# A minibinder against a Novosphingobium NTF2 family protein

The starting design was a 65-residue minibinder that lay with its second and third helices against the target, a nuclear transport factor 2 (NTF2) family protein from an unclassified Novosphingobium.

Target sequence: MSEELLQQMLDYKEIIELKARFGRLADAKDWEGFKNVFTPDATFDLGNGQLMHGGETYAYAVRDMLKGATSLHRFLMPEITFEGPTEARGIWMINDYNEWQPDPKTGERCGYKGYGREYETYRKINGAWKITSWRLRYDRLDPLPREPLPKSIAGGPDTLRDDAYLSAVVNPRGS

Starting binder sequence: MKVPEIRELMRKYGISDEEFDEGFPRFVRFVLEIGDDVDEVDFTEDQVLAAYMWILIFRELLRPR

Computed backbone of the complex, before any changes:
Amino acid sequence: MSEELLQQMLDYKEIIELKARFGRLADAKDWEGFKNVFTPDATFDLGNGQLMHGGETYAYAVRDMLKGATSLHRFLMPEITFEGPTEARGIWMINDYNEWQPDPKTGERCGYKGYGREYETYRKINGAWKITSWRLRYDRLDPLPREPLPKSIAGGPDTLRDDAYLSAVVNPRGS
Amino acid sequence: MKVPEIRELMRKYGISDEEFDEGFPRFVRFVLEIGDDVDEVDFTEDQVLAAYMWILIFRELLRPR
Repeated sequence: MSEELLQQMLDYKEIIELKARFGRLADAKDWEGFKNVFTPDATFDLGNGQLMHGGETYAYAVRDMLKGATSLHRFLMPEITFEGPTEARGIWMINDYNEWQPDPKTGERCGYKGYGREYETYRKINGAWKITSWRLRYDRLDPLPREPLPKSIAGGPDTLRDDAYLSAVVNPRGS
Repeated sequence: MKVPEIRELMRKYGISDEEFDEGFPRFVRFVLEIGDDVDEVDFTEDQVLAAYMWILIFRELLRPR
């Protein structure tokens, strides 16, 4: 196996783990770690063609948008193309879940589940791969129901087993 | 920054008045957790940027399919 091919396999692993950190650090609200996934000059397109500039600017905007939210970002089944020893592109499938706190007066809920794709470019800088452009396109977004959760879901023995409404993330037996 | 200034800024970046009217109050209510009159609040630039990103996502939820 050539040295170049072996290095490309190692670079593939590093890019996969970089993207894993992208999701995990945002979900863990580790905004310094999340910021460091990007080059300082990274660009961001949420699907409207207008670009936001700057990895720090983007990271802190995400921090502020997700303050108080439960978020679960999952990225999977990437297609990675190398365009040189320090340049690559990636296409990822994304599933995400985001829910903010219910309205304290009414119990109204606010959140969504997303299904889509992310397109990225990467650069290897000082031996480390970083995201240098990022584009999101949702293929499907499902809002969470606005109604408060039923009281039977919120407490008591066997409540999850009797779930009449709650999403599939709840285990109806044994939670 | 007050709501009229924020609306004008977001309009420049492609957020329609309808999208703003649906999304910005919900951002203030659920993300900033402010329950009172939104017109009385003086928003920071950081809050406005976060609102813009939030509205871009939530307007996709409102598109007919």

Helix 3 supplied most of the nonpolar contact. Its Met53 sat among target Leu46, Met52, Tyr58 and Ala61, while its Trp54, Ile57, Phe58 and Leu61 covered a surface that included target Met65, Trp100, Tyr112 and Leu141. On helix 2, binder Arg26 and Arg29 faced an acidic target loop carrying Asp103 and Glu108. All structures and outcomes here came from computation, not measurement.

## Helix 3 and the interface margins

Round 1 put valine in place of binder Leu61, which rested against target Tyr112, Leu141, Asp142 and Pro143 near the end of helix 3. Applied to the starting design, the mutation was predicted to benefit binding, and it was kept. Valine gave up Asp142, which formed a salt bridge with binder Arg65, and held the other contacts. The shorter side chain may have fitted this spot more easily.

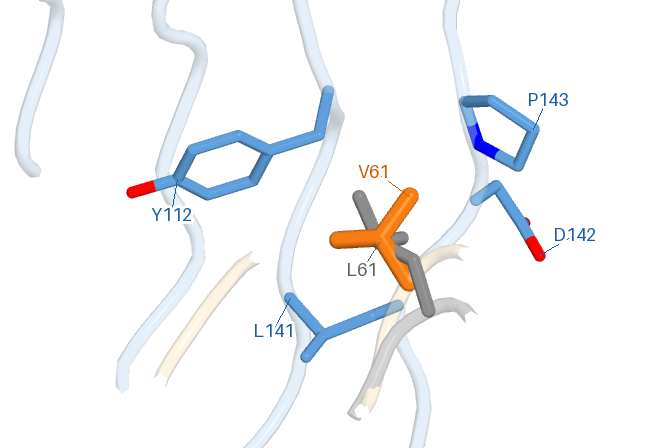
Valine (orange) in place of binder Leu61 (gray), with target Tyr112, Leu141, Asp142 and Pro143 in blue. Here and below, any dashes link polar atoms that lie close in one sampled model; only those that persist from model to model count as bonds in the text.

Round 2 tried aspartate in place of Glu33, a binder loop residue that grazed target Gln101. There was reason to expect binding neither stronger nor weaker than in the best design so far, and the mutation was dropped. Aspartate made no lasting contact, suggesting that the touch on Gln101 mattered little.

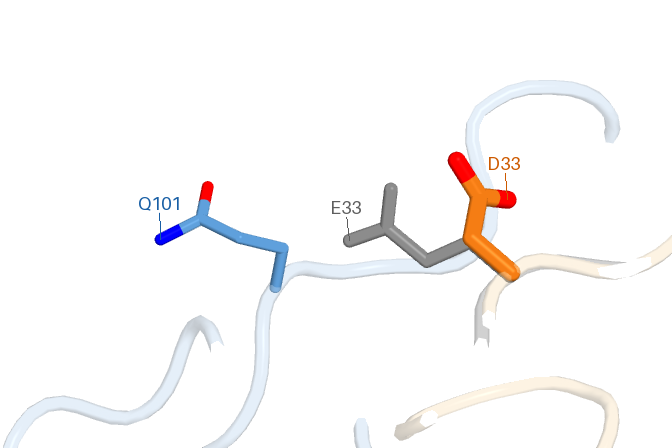
Aspartate in place of binder Glu33, with target Gln101.

Round 3 put leucine in place of binder Trp54, which lay against target Met65, Trp100 and Cys110. The computed verdict for binding was impairment, so tryptophan stayed. Leucine no longer reached Cys110, and losses elsewhere included the salt bridge from binder Arg26 to target Glu108. The broad indole ring probably both filled this site and helped seat its neighbors.

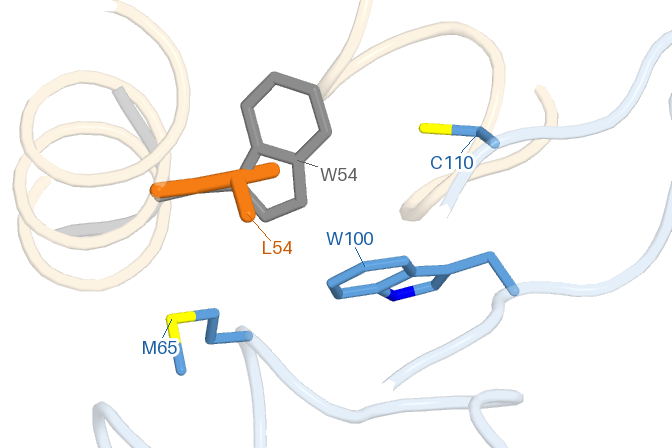
Leucine in place of binder Trp54, with target Met65, Trp100 and Cys110.

Round 4 combined leucine in place of binder Arg26 with lysine in place of binder Arg65. The first arginine paired with target Glu108 and the second with target Asp142, each also lying near a target arginine. Put simply, the binder was predicted to stick about as before, and neither mutation was kept. Leu26 only brushed target Arg146, Lys65 hydrogen-bonded to the backbone of target Leu141, and binder Met53 gained target Val62. Reduced charge repulsion may have offset the lost salt bridges.

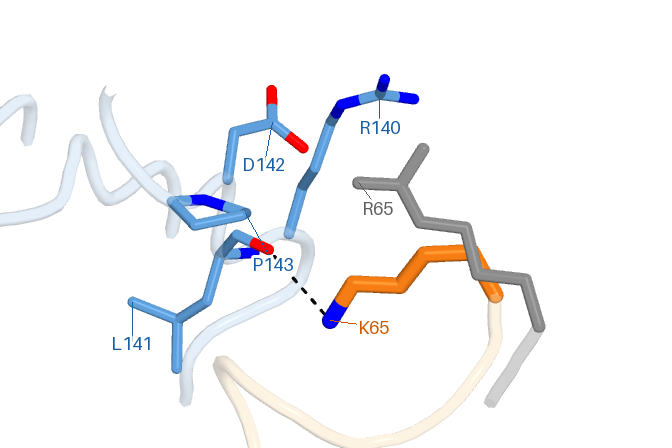
Lysine in place of binder Arg65, with target Arg140, Leu141, Asp142 and Pro143.

Round 5 tried serine in place of Asp36, a binder loop residue with no stable target contact. This was predicted to be neutral for binding and was not retained. Serine also stayed clear of the target. The bridge from binder Arg65 to target Asp142 disappeared, which suggested that it was dispensable.

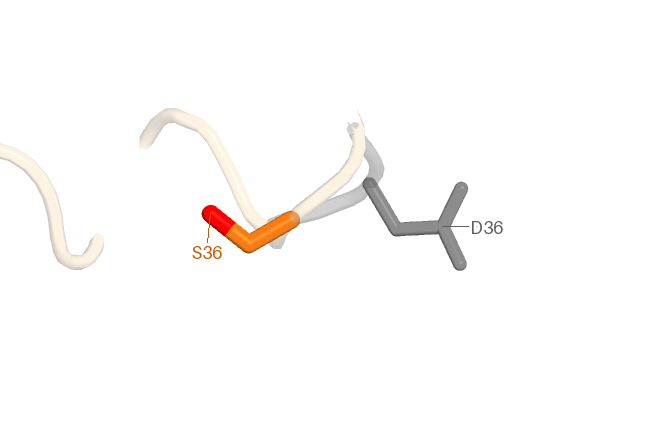
Serine in place of binder Asp36, with the old binder overlaid on the new pose and no target residue near enough to draw.

## Helix 1 and the nonpolar center

Round 6 put valine in place of binder Tyr13, which lightly touched target Asn48 and Gln50 from helix 1. There was reason to expect much weaker binding, and tyrosine stayed. Valine still grazed Gln50, so the contacts did not explain so large a change. A big aromatic ring here may have supported the binder's own fold.

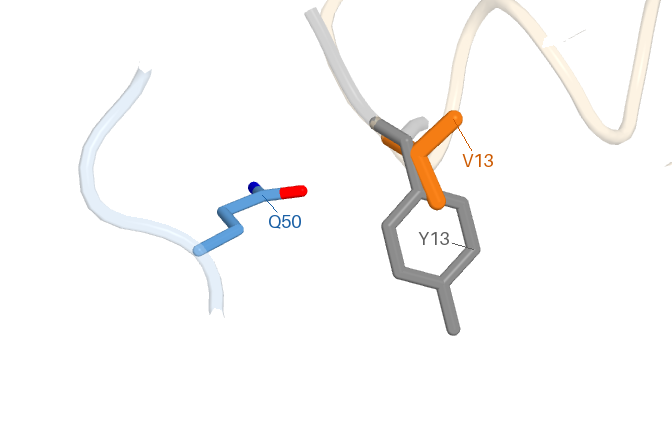
Valine in place of binder Tyr13, with target Gln50.

Round 7 introduced isoleucine in place of both Met53 and Val61 of the binder. The methionine nestled among target Leu46, Met52, Tyr58 and Ala61, and the valine met target Tyr112, Leu141 and Pro143. With both introduced, the predicted verdict was impaired binding, and the pair was discarded. Ile61 kept the same partners, whereas Ile53 traded Tyr58 and Ala61 for target Met65. That pointed to a poorer fit at position 53, though neither mutation was tested alone.

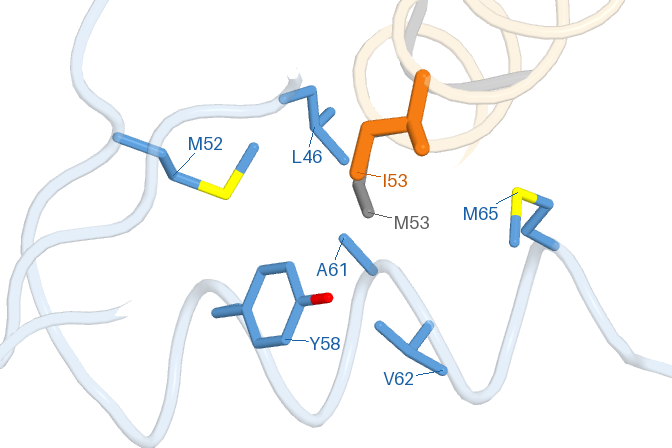
Isoleucine in place of binder Met53, with target Leu46, Met52, Tyr58, Ala61, Val62 and Met65.

Round 8 tried phenylalanine in place of binder Met53, within the same cluster of target residues. In short, the modelled binder stuck less tightly, and methionine stayed. Phenylalanine reached the same partners, so lost contacts at this site were not the explanation. A flexible, unbranched chain perhaps followed the surface better than a rigid ring.

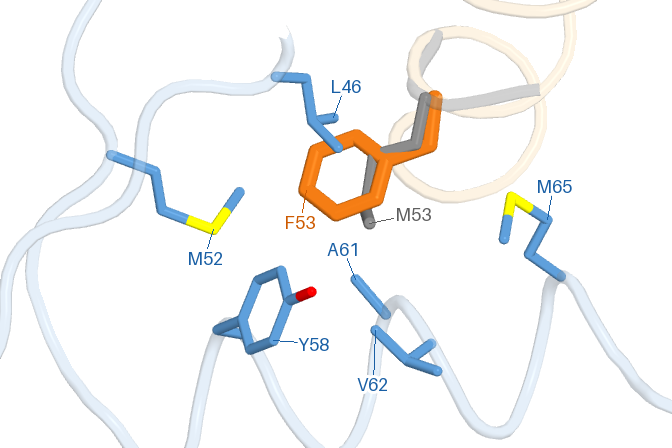
Phenylalanine in place of binder Met53, with target Leu46, Met52, Tyr58, Ala61, Val62 and Met65.

Round 9 put glutamate in place of binder Ile57, which touched target Met65, Tyr112, Tyr138 and Leu141 from helix 3. The mutation was predicted to be detrimental to binding and was rejected. Glutamate hydrogen-bonded to both tyrosines, but left Met65 and Leu141 and came close to target Asp96. The new bonds probably could not repay the cost of burying a charge near another acid.

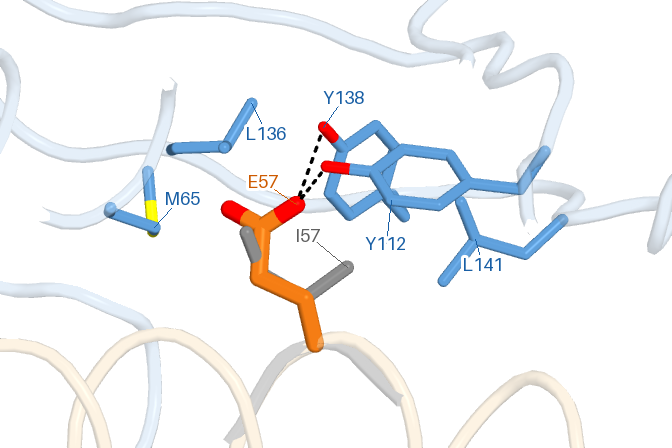
Glutamate in place of binder Ile57, with target Met65, Tyr112, Leu136, Tyr138 and Leu141.

## Helix 2 and the acidic loop

Round 10 paired leucine in place of binder Phe30 with arginine in place of binder Val31. The ring lay across target Asp103, Glu108, Arg109 and Cys110, and the valine met target Met65 and Trp100. Weaker binding was to be expected, and neither was kept. Leu30 held only Asp103 and Cys110, while Arg31 kept valine's partners and hydrogen-bonded to the Met65 backbone. Binder Arg26 switched from target Glu108 to Asp103. Poorer coverage of the loop was a plausible cause, but the mutations' effects could not be separated.

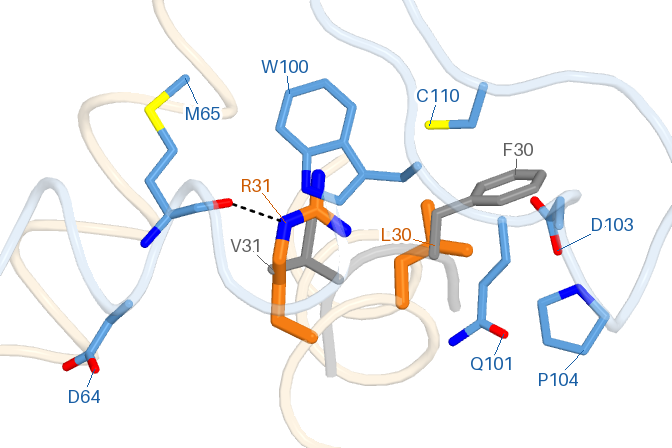
Leucine and arginine in place of binder Phe30 and Val31, with target residues including Met65, Trp100, Asp103 and Cys110.

Round 11 tried lysine in place of binder Arg29, which leaned on target Asp103 and formed salt bridges with it and Glu108. The computed verdict for binding was essentially no change, so arginine stayed. Lysine lost the close packing but preserved the bridges, suggesting that positive charge mattered more here than shape.

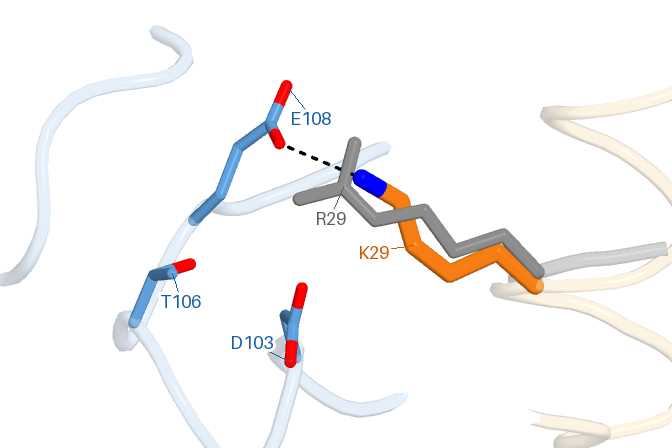
Lysine in place of binder Arg29, with target Asp103, Thr106 and Glu108.

## The polar rim

Round 12 put glutamate in place of Lys12 and tryptophan in place of Tyr13 on binder helix 1. The lysine had no persistent target contact, and the tyrosine skimmed target Asn48 and Gln50. Put simply, the binder was predicted to stick more tightly, and this became the best design so far. Glu12 just reached Gln50, and Trp13 kept tyrosine's light contacts. Elsewhere, binder Asp46 gained a salt bridge with target Arg63 and binder Met53 reached target Val62, while binder Phe30, Leu49 and Ile57 lost some packing. The pair may have subtly reseated the binder, but neither mutation could be credited alone.

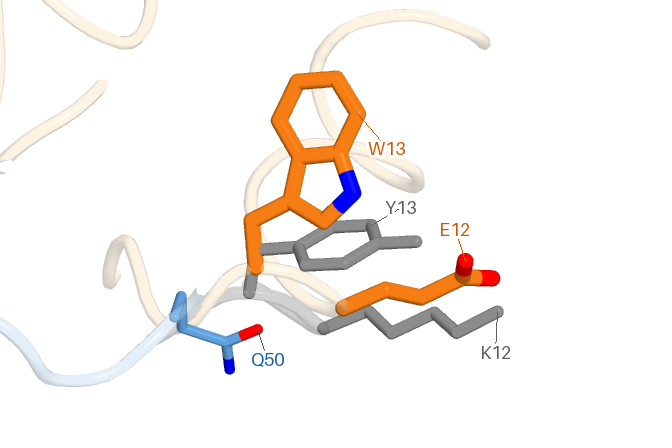
Glutamate and tryptophan in place of binder Lys12 and Tyr13, with target Gln50.

Round 13 combined leucine in place of binder Arg26 with glutamine in place of binder Arg59. The former paired with target Glu108 near target Arg146, and the latter, on helix 3, grazed target Asn48. Applied together, they were predicted to be highly detrimental to binding and were dropped. Leu26 only brushed Arg146, and Gln59 had no lasting contact. Binder Leu49 lost target Met52 and binder Phe58 lost target Gly111, although binder Phe30 and Ile57 regained some packing. The missing salt bridge alone seemed an insufficient cause, since Leu26 had been tolerated in round 4.

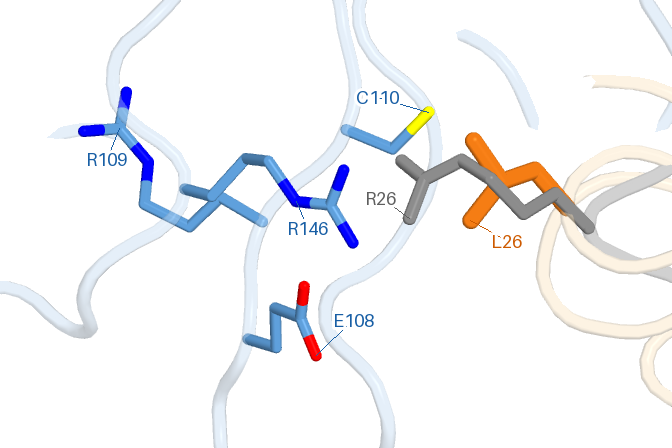
Leucine in place of binder Arg26, with target Glu108, Arg109, Cys110 and Arg146.

Round 14 tested glutamine in place of binder Arg59, the residue beside target Asn48, on its own. There was reason to expect weaker binding, though less severely than with the pair, and arginine stayed. Only the faint Asn48 contact vanished, hardly enough to explain the result. The comparison suggested that both mutations had contributed in round 13.

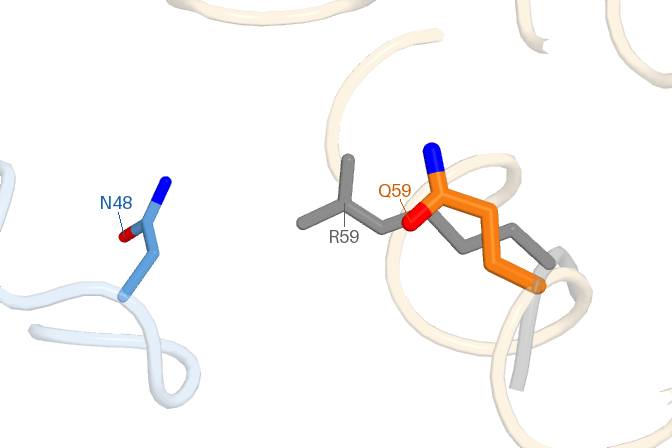
Glutamine in place of binder Arg59, with target Asn48.

## The two ends of helix 3

Round 15 put methionine in place of binder Leu49, which rested on target Met52, and isoleucine in place of binder Val61, which met target Tyr112, Leu141 and Pro143. The predicted verdict for binding was impairment, and both were discarded. Each new side chain kept its predecessor's partners, so the contacts offered no explanation.

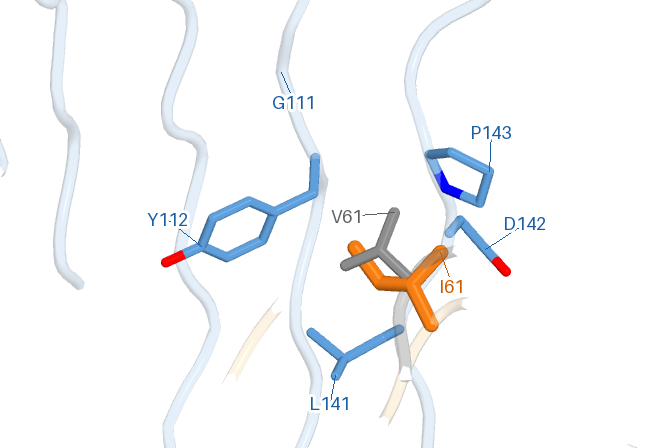
Isoleucine in place of binder Val61, with target Gly111, Tyr112, Leu141, Asp142 and Pro143.

Round 16 tried asparagine in place of binder Leu49, which still lay against target Met52. In plain terms, the modelled binder stuck more tightly, and the mutation was carried forward. Asparagine only skimmed target Met52, Thr57 and Ala61, while neighboring binder Ala50 settled against Ala61. A compact polar residue may have let this end of the helix sit closer.

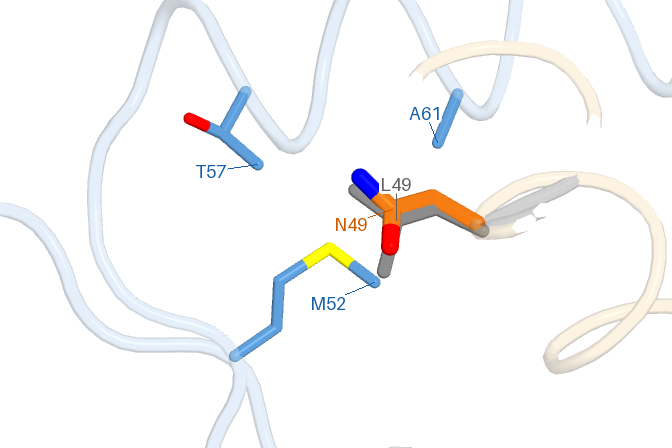
Asparagine in place of binder Leu49, with target Met52, Thr57 and Ala61.

Round 17 combined alanine in place of binder Val28, a helix 2 residue without stable target contact, with isoleucine in place of binder Val61, beside target Tyr112, Leu141 and Pro143. The pair was predicted to be neutral for binding and was not kept. Contacts at both positions were unchanged. Isoleucine thus seemed tolerable at 61, which hinted, without proof, that positions 53 and 49 lay behind the losses in rounds 7 and 15.

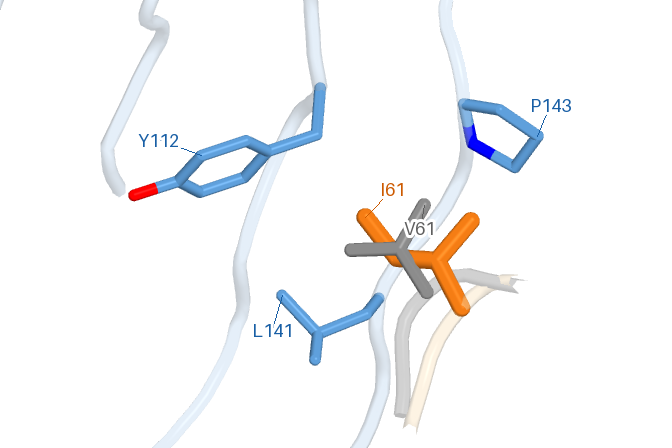
Isoleucine in place of binder Val61, with target Tyr112, Leu141 and Pro143.

## The interface as a whole

The best design overall came from round 16. It carried glutamate in place of Lys12, tryptophan in place of Tyr13, asparagine in place of Leu49 and valine in place of Leu61. It was predicted to bind far better than the starting design, and its interface was modelled with confidence.

Final binder sequence: MKVPEIRELMREWGISDEEFDEGFPRFVRFVLEIGDDVDEVDFTEDQVNAAYMWILIFREVLRPR

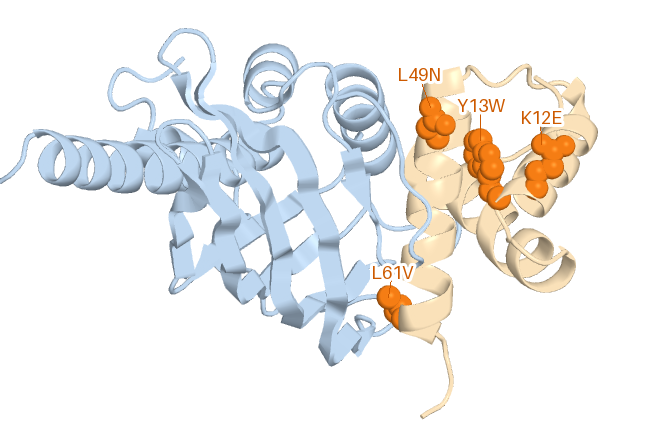
The final complex, with the target pale blue, the binder pale orange and side chains that differ from the start as orange spheres.

The predictions favored a nonpolar face on binder helix 3. This meant flexible Met53 among target Leu46, Met52 and Tyr58, aromatic Trp54 against target Trp100 and Cys110, uncharged Ile57 on target Met65 and Tyr112, and a beta-branched residue such as valine at 61. Binder Ala50, Leu56 and Phe58 extended that face, and binder Tyr52 hydrogen-bonded to target Asn48 and Gln50, though none of these was varied. On binder helix 2, the predictions favored keeping Phe30 and Val31 together, with arginine or lysine at 29 facing the acidic loop and arginine as the safer choice at 26.

At the binder's rim, they favored a large aromatic at 13 (best as tryptophan alongside Glu12), asparagine at 49 and arginine at 59, even though these made little direct contact. They argued against shrinking binder residues 13 or 54, placing a ring or probably a branched chain at 53, burying an acid at 57, and especially removing the arginines at 26 and 59 together.